# Reviewing a minibinder against a Streptomyces phospholipase

A tryptophan stands out at this site on a Streptomyces phospholipase, its broad ring offering both a hydrophobic face and a hydrogen-bond donor. It lies on a target helix beside a proline-rich loop, and a 66-residue minibinder reaches across both features. Nothing here comes from an assay: structures and effects on binding alike are a model's predictions.

Target sequence: MTAVAALGAALLMGAAAEPAIAQPSPKPPLQTYTDKLLFDHSMDRFQSVRDDKGHSDKLDWSSDGCSQAPNRPMGFNFLPSCQRHDFGYRNYKKQGRFDRTTRLAVDKNFKADMYAYCRTLPKAKAGSCEYWARVYYGEVRKHGGP

Starting binder: MSEELLEQFYEDVKKFAKELGYDIEELEEFFREFKREFGANRQHNFGEVVEAMDRFWEEFLRRVSR

Here is the predicted structure of the unmutated complex.
């Protein structure tokens, strides 16, 4: 009687703790893929996948460009950055995970994408390009959501 | 309101023009002319003000490249 009770209690406590700690807890595959497209891929790689409309039954590739603002302010081509920003917003909404925290992450990535573009320009243009990037970032922070 | 935003954008356009080697007095003359038309009894949203700065810049480039 005493030996059976002690043995059962000890085994249950030890077994439960070890397996839970050792198990990975991955994101759903679609969310992992979305996040790689948003945050890990170069703009060129993102645009290549966008051109193919990969997984269009599950991902929203639609975009209205930079919305009511011009796509190329002062000749600075922000359209690709706006398209990735739209992808982030629309797919996070579709996946039920668009909130204040995730919006901030998508918006910061938008600024980073525009800055990366600006760095490809001649030095004389980079300062003005980054100014307009900050202007566009400010607008999405004010008007993009929660 | 929208004229204030236009003037804020113009300060960057002026810096940009200077870095690109354009005549700033000519730019300022044209901006005063453009601003009179832009502000004529109408409010503009953010996108419209950015579009106005695009038009201003493109027209300036056309004038100085004649």
């Amino acid at each position: 009687m005493t030996a059976v009770a002690a043995l059962g209690a000890a085994l249950l406590m030890g077994a439960a703790a070890e397996p839970a700690i050792a198990q990975p807890s991955p994101k759903p595959p679609l969310q992992t893929y979305t996040d790689k497209l948003l945050f890990d891929h170069s703009m060129d790689r993102f645009q290549s996948v966008r051109d193919d409309k990969g997984h269009s039954d599950k991902l929203d590739w639609s975009s209205d460009g930079c919305s009511q603002a011009p796509n190329r302010p002062m000749g600075f081509n922000f359209l690709p950055s706006c398209q990735r920003h739209d992808f982030g917003y629309r797919n996070y909404k579709k996946q039920g995970r668009f909130d204040r925290t995730t919006r901030l992450a998508v918006d910061k990535n938008f600024k980073a994408d525009m800055y990366a573009y600006c760095r490809t320009l001649p030095k004389a243009k980079a300062g003005s390009c980054e100014y307009w990037a900050r202007v566009y970032y400010g607008e999405v922070r004010k008007h993009g959501g929660p | 309101m929208s004229e204030e935003l236009l003037e804020q954008f113009y300060e960057d356009v002026k810096k940009f023009a200077k870095e690109l080697g354009y005549d700033i007095e000519e730019l300022e003359e044209f901006f005063r002319e453009f601003k009179r038309e832009f502000g004529a009894n109408r409010q503009h949203n953010f996108g419209e003000v950015v579009e106005a700065m695009d038009r201003f810049w493109e027209e300036f480039l056309r004038r100085v490249s004649r």

The tryptophan is the target's Trp132. The binder's first helix meets it through Phe9 and Asp12, and its third helix through Val50. Residues numbered up to 66 belong to the binder, and all higher numbers to the target. Each candidate is built on, and compared with, the running best, which at first is the starting design.

## 1. Phe16Ile and Leu20Val

The binder's Phe16 rests against the target's Met74, Phe76, Lys125 and Ser128, while Leu20 leans on Lys125. My read on this pair is a probable large loss in affinity.

The model finds no convincing placement for the binder. Both replacements are smaller and branch at the beta carbon, so they may reach less far and suit the helix less well.

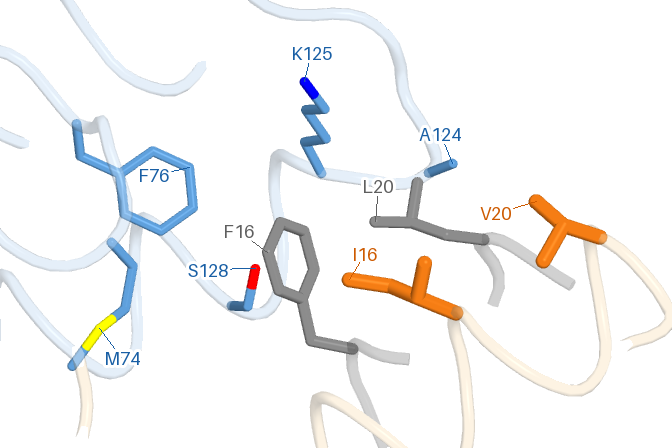
Phe16Ile and Leu20Val near Met74, Phe76, Lys125 and Ser128, with old side chains in gray, new ones in orange and target residues in blue. The close-ups each come from a single predicted structure, whose polar contacts are dashed; the discussion ignores those that don't recur across predictions.

## 2. Phe46Leu and Gly47Asn

Phe46, on the third helix, lies against the target's Ala69, Val135, Tyr136 and Glu139. Gly47 only grazes the loop from Gln68 to Pro70. These edits likely make a much poorer binder than the running best.

No reliable pose emerges. Leucine may underfill the space the ring occupied, or asparagine may crowd a spot where glycine lets the loop approach.

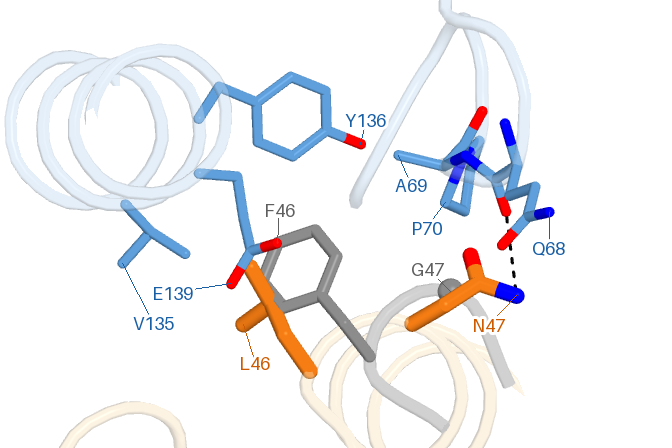
Phe46Leu and Gly47Asn beside the target's Gln68, Ala69, Pro70, Val135, Tyr136 and Glu139.

## 3. Asp12Asn and Leu20Met

Asp12 hydrogen-bonds to the target's Ser128 and Trp132 and sits against Ser128 and Tyr131. Leu20 contacts Lys125. No real effect on affinity is expected, and the running best stays.

Asn12 keeps only the Tyr131 contact, and Met20 just brushes Ala124. Val50 gains Tyr136, while Phe16 loses Met74 and Phe76, and Glu51 loses Pro70. The even result suggests that the hydrogen bonds of Asp12 are not essential.

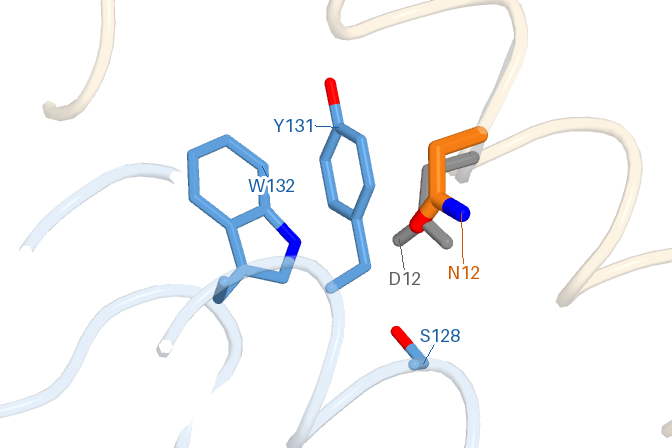
Asp12Asn with the target's Ser128, Tyr131 and Trp132.

## 4. Gln8Met and Val50Ile

Gln8 makes a hydrogen bond with the target's Tyr131 that involves the backbone, and Val50 nestles between Pro70 and Trp132. With these edits, the binder's predicted hold on the target loosens sharply.

The complex cannot be modelled with confidence. Isoleucine adds just one carbon, which could be too much for a snug site, but the loss of glutamine's polar side chain may also matter.

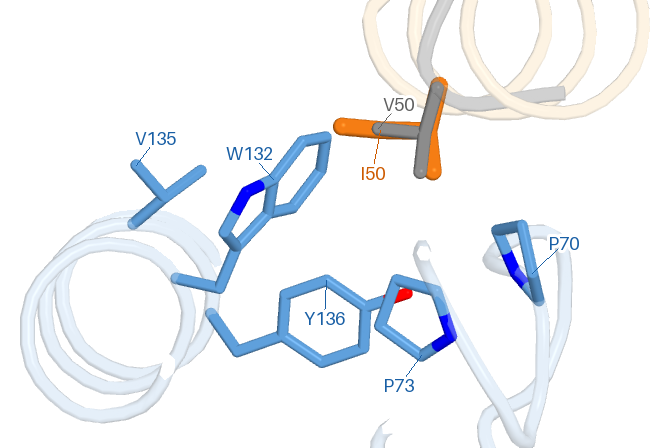
Val50Ile among the target's Pro70, Pro73, Trp132 and Tyr136.

## 5. Asp12Tyr and Arg36Lys

Asp12 is the hydrogen-bond partner of the target's Ser128 and Trp132, whereas Arg36, on the second helix, has no lasting target contact. Binding drops steeply, per the model.

Tyr12 touches only Tyr131, and Lys36 stays clear of the target. Phe16 loses Phe76, and Val50 gains Tyr136. Since Asn12 sheds the same hydrogen bonds harmlessly in candidate 3, the bulk of the ring is the likelier problem.

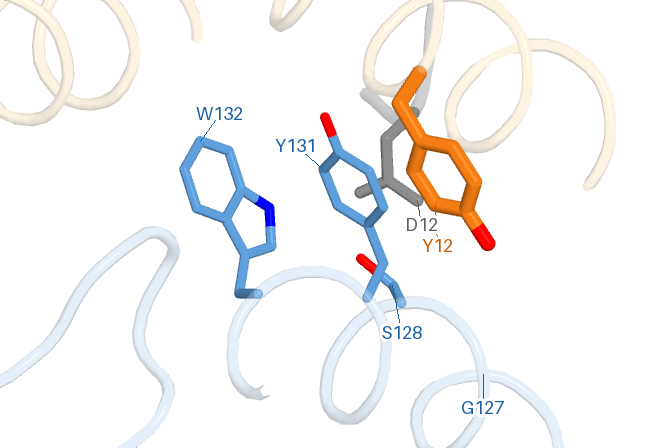
Asp12Tyr beside the target's Gly127, Ser128, Tyr131 and Trp132.

## 6. Asp12Asn and Glu19Leu

Asp12 bridges the target's Ser128 and Trp132, while Glu19, further along the first helix, skims Ala124. The binding outlook is likely neutral, so neither edit is kept.

Asn12 holds the Ser128 hydrogen bond and the Tyr131 contact but releases Trp132. Leu19 settles against Ala124, and Val50 reaches Tyr136. Extra hydrophobic contact at this edge apparently buys little.

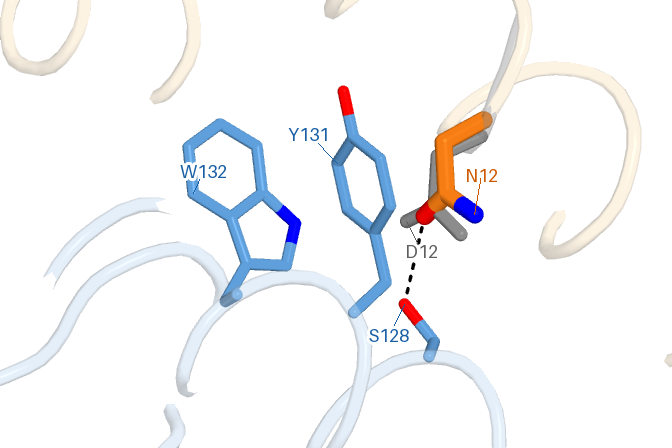
Asp12Asn next to the target's Ser128, Tyr131 and Trp132.

## 7. Glu19Lys and Val50Asp

Glu19 has only a glancing contact with the target's Ala124, while Val50 fits against Pro70 and Trp132. I read this pair as a probable major loss in affinity.

The model gives no trustworthy arrangement of the two chains. Asp50 is the natural suspect, because a carboxylate placed between proline and tryptophan rings gives up water with little in return.

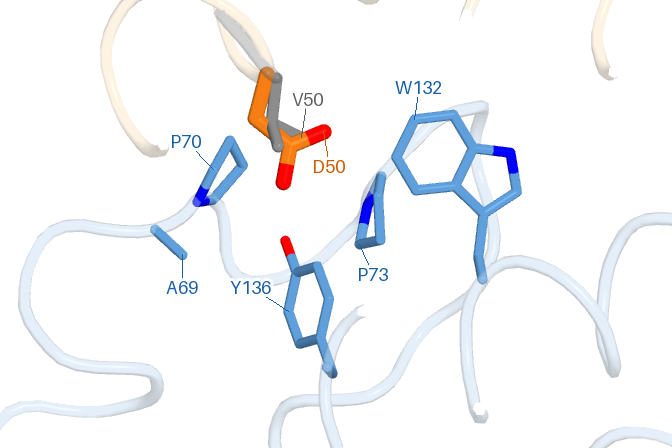
Val50Asp, laid onto the earlier design's pose, with the target's Pro70, Pro73, Trp132 and Tyr136.

## 8. Val13Tyr and Phe46Trp

Val13 touches the target's Met74, and Phe46 spans Ala69, Val135, Tyr136 and Glu139. The result is likely a far weaker binder than the running best.

Its position on the target is left uncertain. Both edits enlarge side chains already in contact, so either could push the surfaces apart.

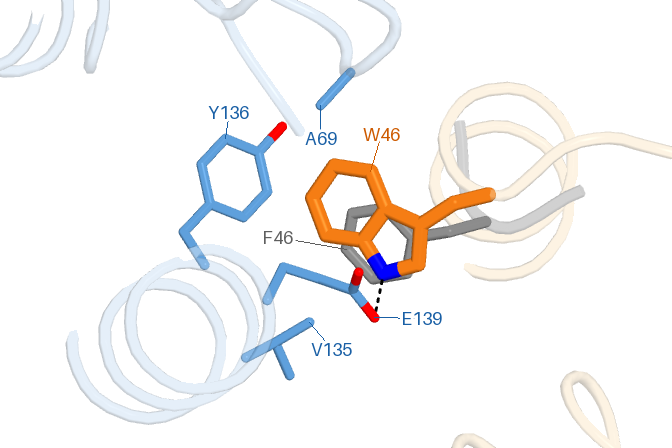
Phe46Trp with the target's Ala69, Val135, Tyr136 and Glu139.

## 9. Asp12Asn and Glu19Lys

Asp12 bonds to the target's Ser128 and Trp132, and Glu19 sits at the fringe by Ala124. The expected effect on affinity is beneficial, and this candidate becomes the running best.

Asn12 keeps the Ser128 hydrogen bond and the Tyr131 contact, while Lys19 still only skims Ala124. Candidate 6 differs only in having Leu19, so lysine is favored over leucine when Asn12 is present. The contacts do not explain why.

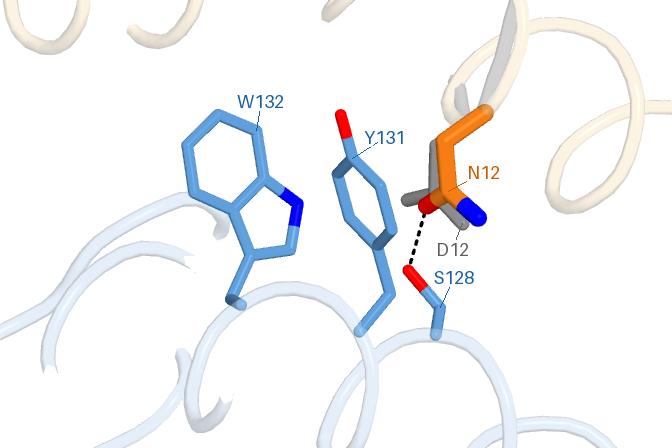
Asp12Asn shown against the target's Ser128, Tyr131 and Trp132.

## 10. Phe16Leu and Asp54Asn

Phe16 contacts the target's Met74, Phe76, Lys125 and Ser128. Asp54 lies against Pro73 and hydrogen-bonds to the backbone of Met74. With these edits, the modelled hold tightens, and both join Asn12 and Lys19 in the new running best.

Leu16 retains only Lys125 and Ser128. Asn54 keeps the aspartate's contacts and adds a hydrogen bond to the backbone of Arg72, while Val50 gains Pro73. An amide can donate as well as accept hydrogen bonds, which plausibly suits the loop's backbone, although neither edit is tested alone.

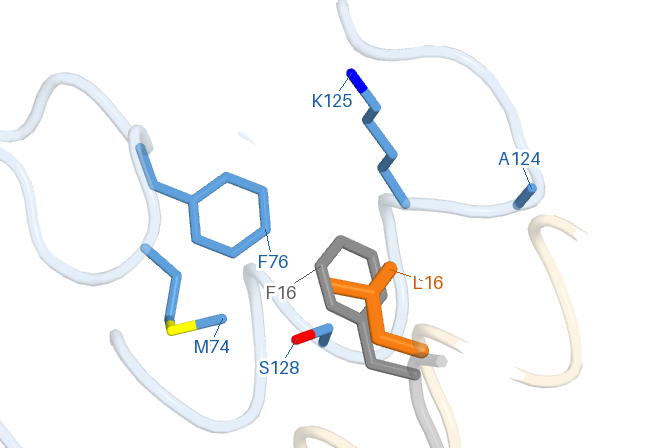
Phe16Leu near the target's Met74, Phe76, Lys125 and Ser128.

## 11. Lys19Tyr and Phe46His

Lys19 grazes the target's Ala124, and Phe46 covers the patch formed by Ala69, Val135, Tyr136 and Glu139. Predicted binding falls a long way.

No dependable pose is found. Histidine keeps a ring but is smaller and more polar, probably a poor match for a largely hydrophobic patch. Losing Lys19 may add to the cost.

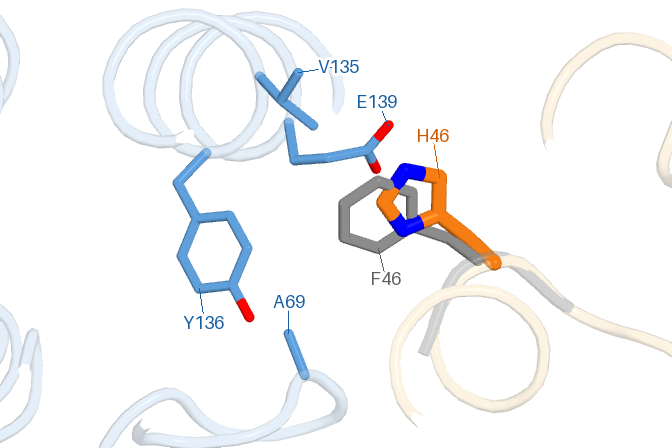
Phe46His, laid onto the earlier design's pose, with the target's Ala69, Val135, Tyr136 and Glu139.

## 12. Leu6Met and Phe9Met

Leu6 makes no persistent target contact, while Phe9 sits against Tyr131, Trp132 and Val135. The outlook for binding is likely negative.

Met6 also stays off the target, and Met9 reaches only Trp132. Asn12 moves against Ser128 and Val50 gains Tyr136, but Asn54 loses its bond to Arg72. A flexible chain probably covers this aromatic surface less well than a flat ring does.

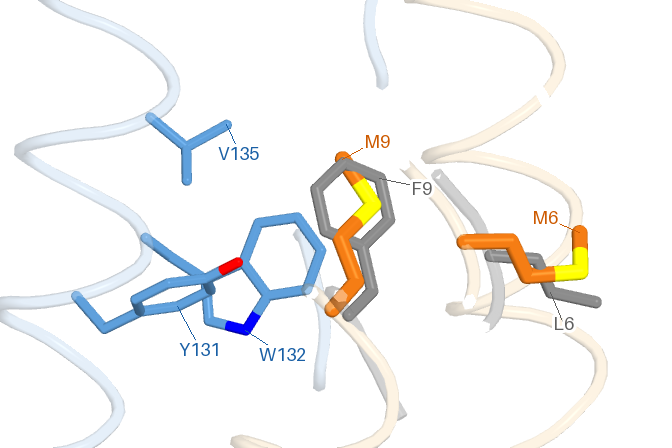
Phe9Met and Leu6Met with the target's Tyr131, Trp132 and Val135.

## 13. Val50Leu and Glu51Asp

Val50 now contacts the target's Pro70, Pro73 and Trp132, and Glu51 leans on Pro70. My read here is that affinity probably suffers heavily.

Leu50 keeps Pro70 and Trp132 but trades Pro73 for Tyr136, and the shorter Asp51 hardly reaches Pro70. Met53 picks up Met74 as Val13 loses it, and Phe46 loses Ala69 and Tyr136. The larger leucine may displace its neighbors, which would also fit the Ile50 result.

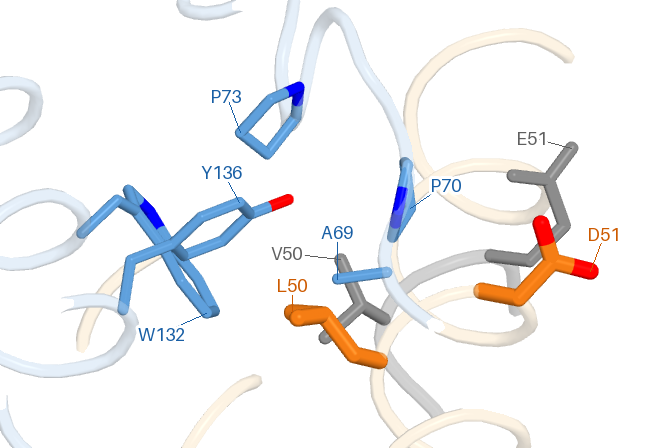
Val50Leu and Glu51Asp among the target's Ala69, Pro70, Pro73, Trp132 and Tyr136.

## 14. Phe9Tyr and Phe46Leu

Phe9 meets the target's Tyr131, Trp132 and Val135, and Phe46 meets Ala69, Val135, Tyr136 and Glu139. This is likely a poorer binder than the running best.

Tyr9 preserves the phenylalanine's contacts, but Leu46 keeps only Glu139. The grip on the loop also thins: Val13 loses Met74, Val50 loses Pro73, and Asn54 loses its Arg72 bond. That points more toward Leu46, without clearing the new hydroxyl.

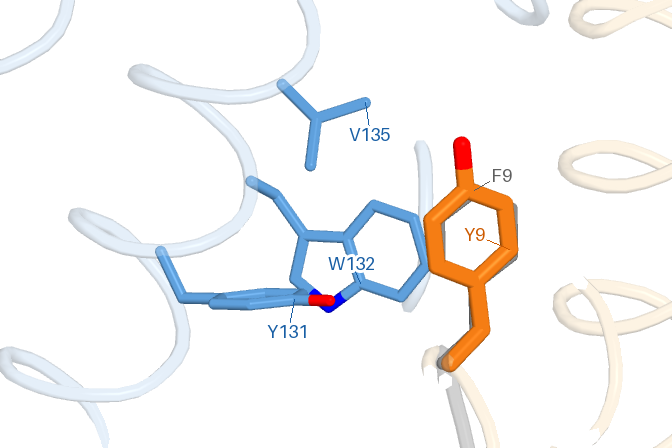
Phe9Tyr beside the target's Tyr131, Trp132 and Val135.

## 15. Leu16Phe and Phe46Tyr

Leu16 touches the target's Lys125 and Ser128, while Phe46 lies between Ala69 and the helix bearing Val135, Tyr136 and Glu139. The predicted effect on affinity is strongly detrimental.

Phe16 regains Met74 and Phe76. Tyr46 hydrogen-bonds to the backbone of Val135 and still touches Val135 and Glu139, but leaves Ala69 and Tyr136. Asn12 gains a bond to Trp132 and Val50 reaches Tyr136, yet Val50 and Asn54 both lose Pro73, and the Arg72 bond goes. Accommodating the hydroxyl may shift the third helix along the loop, though restoring Phe16 could contribute.

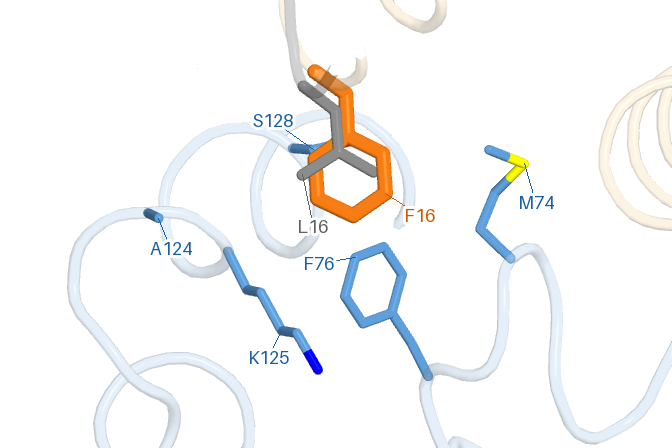
Leu16Phe with the target's Met74, Phe76, Lys125 and Ser128.

## 16. Phe46Leu and Glu51Asp

Phe46 rests on the target's Ala69, Val135, Tyr136 and Glu139, and Glu51 on Pro70. With this pair, the computed hold loosens greatly.

Leu46 retains Val135 and Glu139, and Asp51 still touches Pro70. Val50 exchanges Pro73 for Tyr136, Val13 loses Met74, and Asn54 loses its Arg72 bond. The fall is steeper than in candidate 14, which shares Leu46, hinting that Asp51 has a cost of its own, perhaps because aspartate is a poorer helix former.

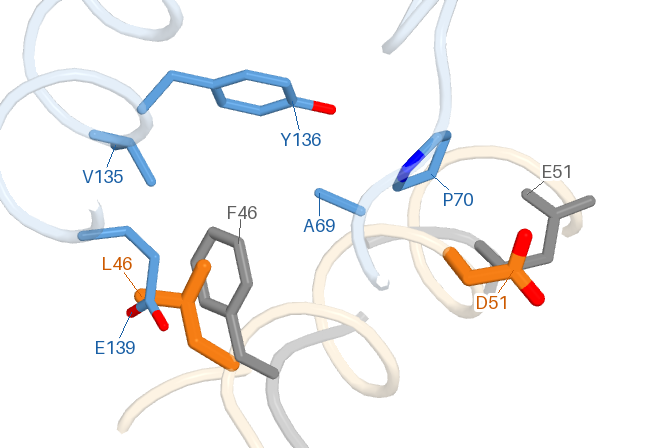
Phe46Leu and Glu51Asp near the target's Ala69, Pro70, Val135, Tyr136 and Glu139.

## The resulting design

Candidate 10 is the overall best, carrying Asp12Asn, Phe16Leu, Glu19Lys and Asp54Asn. It is predicted to bind better than the starting design, and its interface is modelled with confidence.

Final binder: MSEELLEQFYENVKKLAKKLGYDIEELEEFFREFKREFGANRQHNFGEVVEAMNRFWEEFLRRVSR

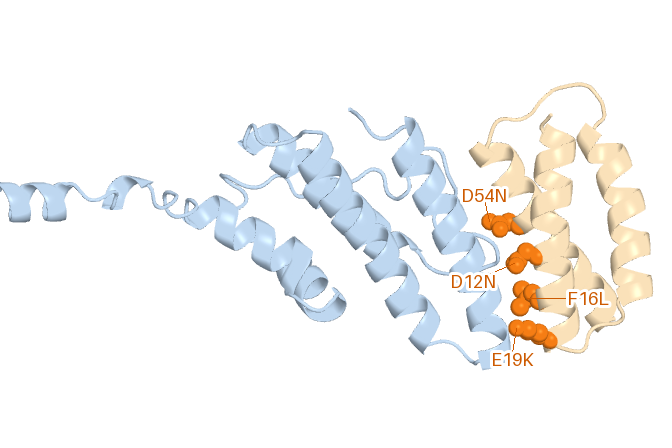
The whole final complex, with the target in pale blue, the binder in pale orange and side chains that differ from the start as orange spheres.

## What this target wants

The predictions favor a closely fitted hydrophobic center: Phe9 against the target's Tyr131, Trp132 and Val135, Phe46 against Ala69, Val135, Tyr136 and Glu139, and Val50 between Trp132 and the loop's Pro70 and Pro73. Every candidate that alters one of these binder positions fares worse, although each also carries a second edit.

Around that center, they favor small amides: Asn12 by the target's Ser128, and Asn54 along the backbone of Arg72 and Met74. Leucine suffices at 16, and lysine is preferred to leucine at 19. In the best design, Val13 and Trp57 cover Met74, Leu20 meets Lys125, and Glu51 meets Pro70.

The predictions argue against resizing Phe46 or making it polar, adding bulk or charge at 50, putting a large ring at 12, and shortening Glu51. A new contact or hydrogen bond is no reason by itself to keep an edit, especially when it comes with a poorer fit to the target's proline-rich loop.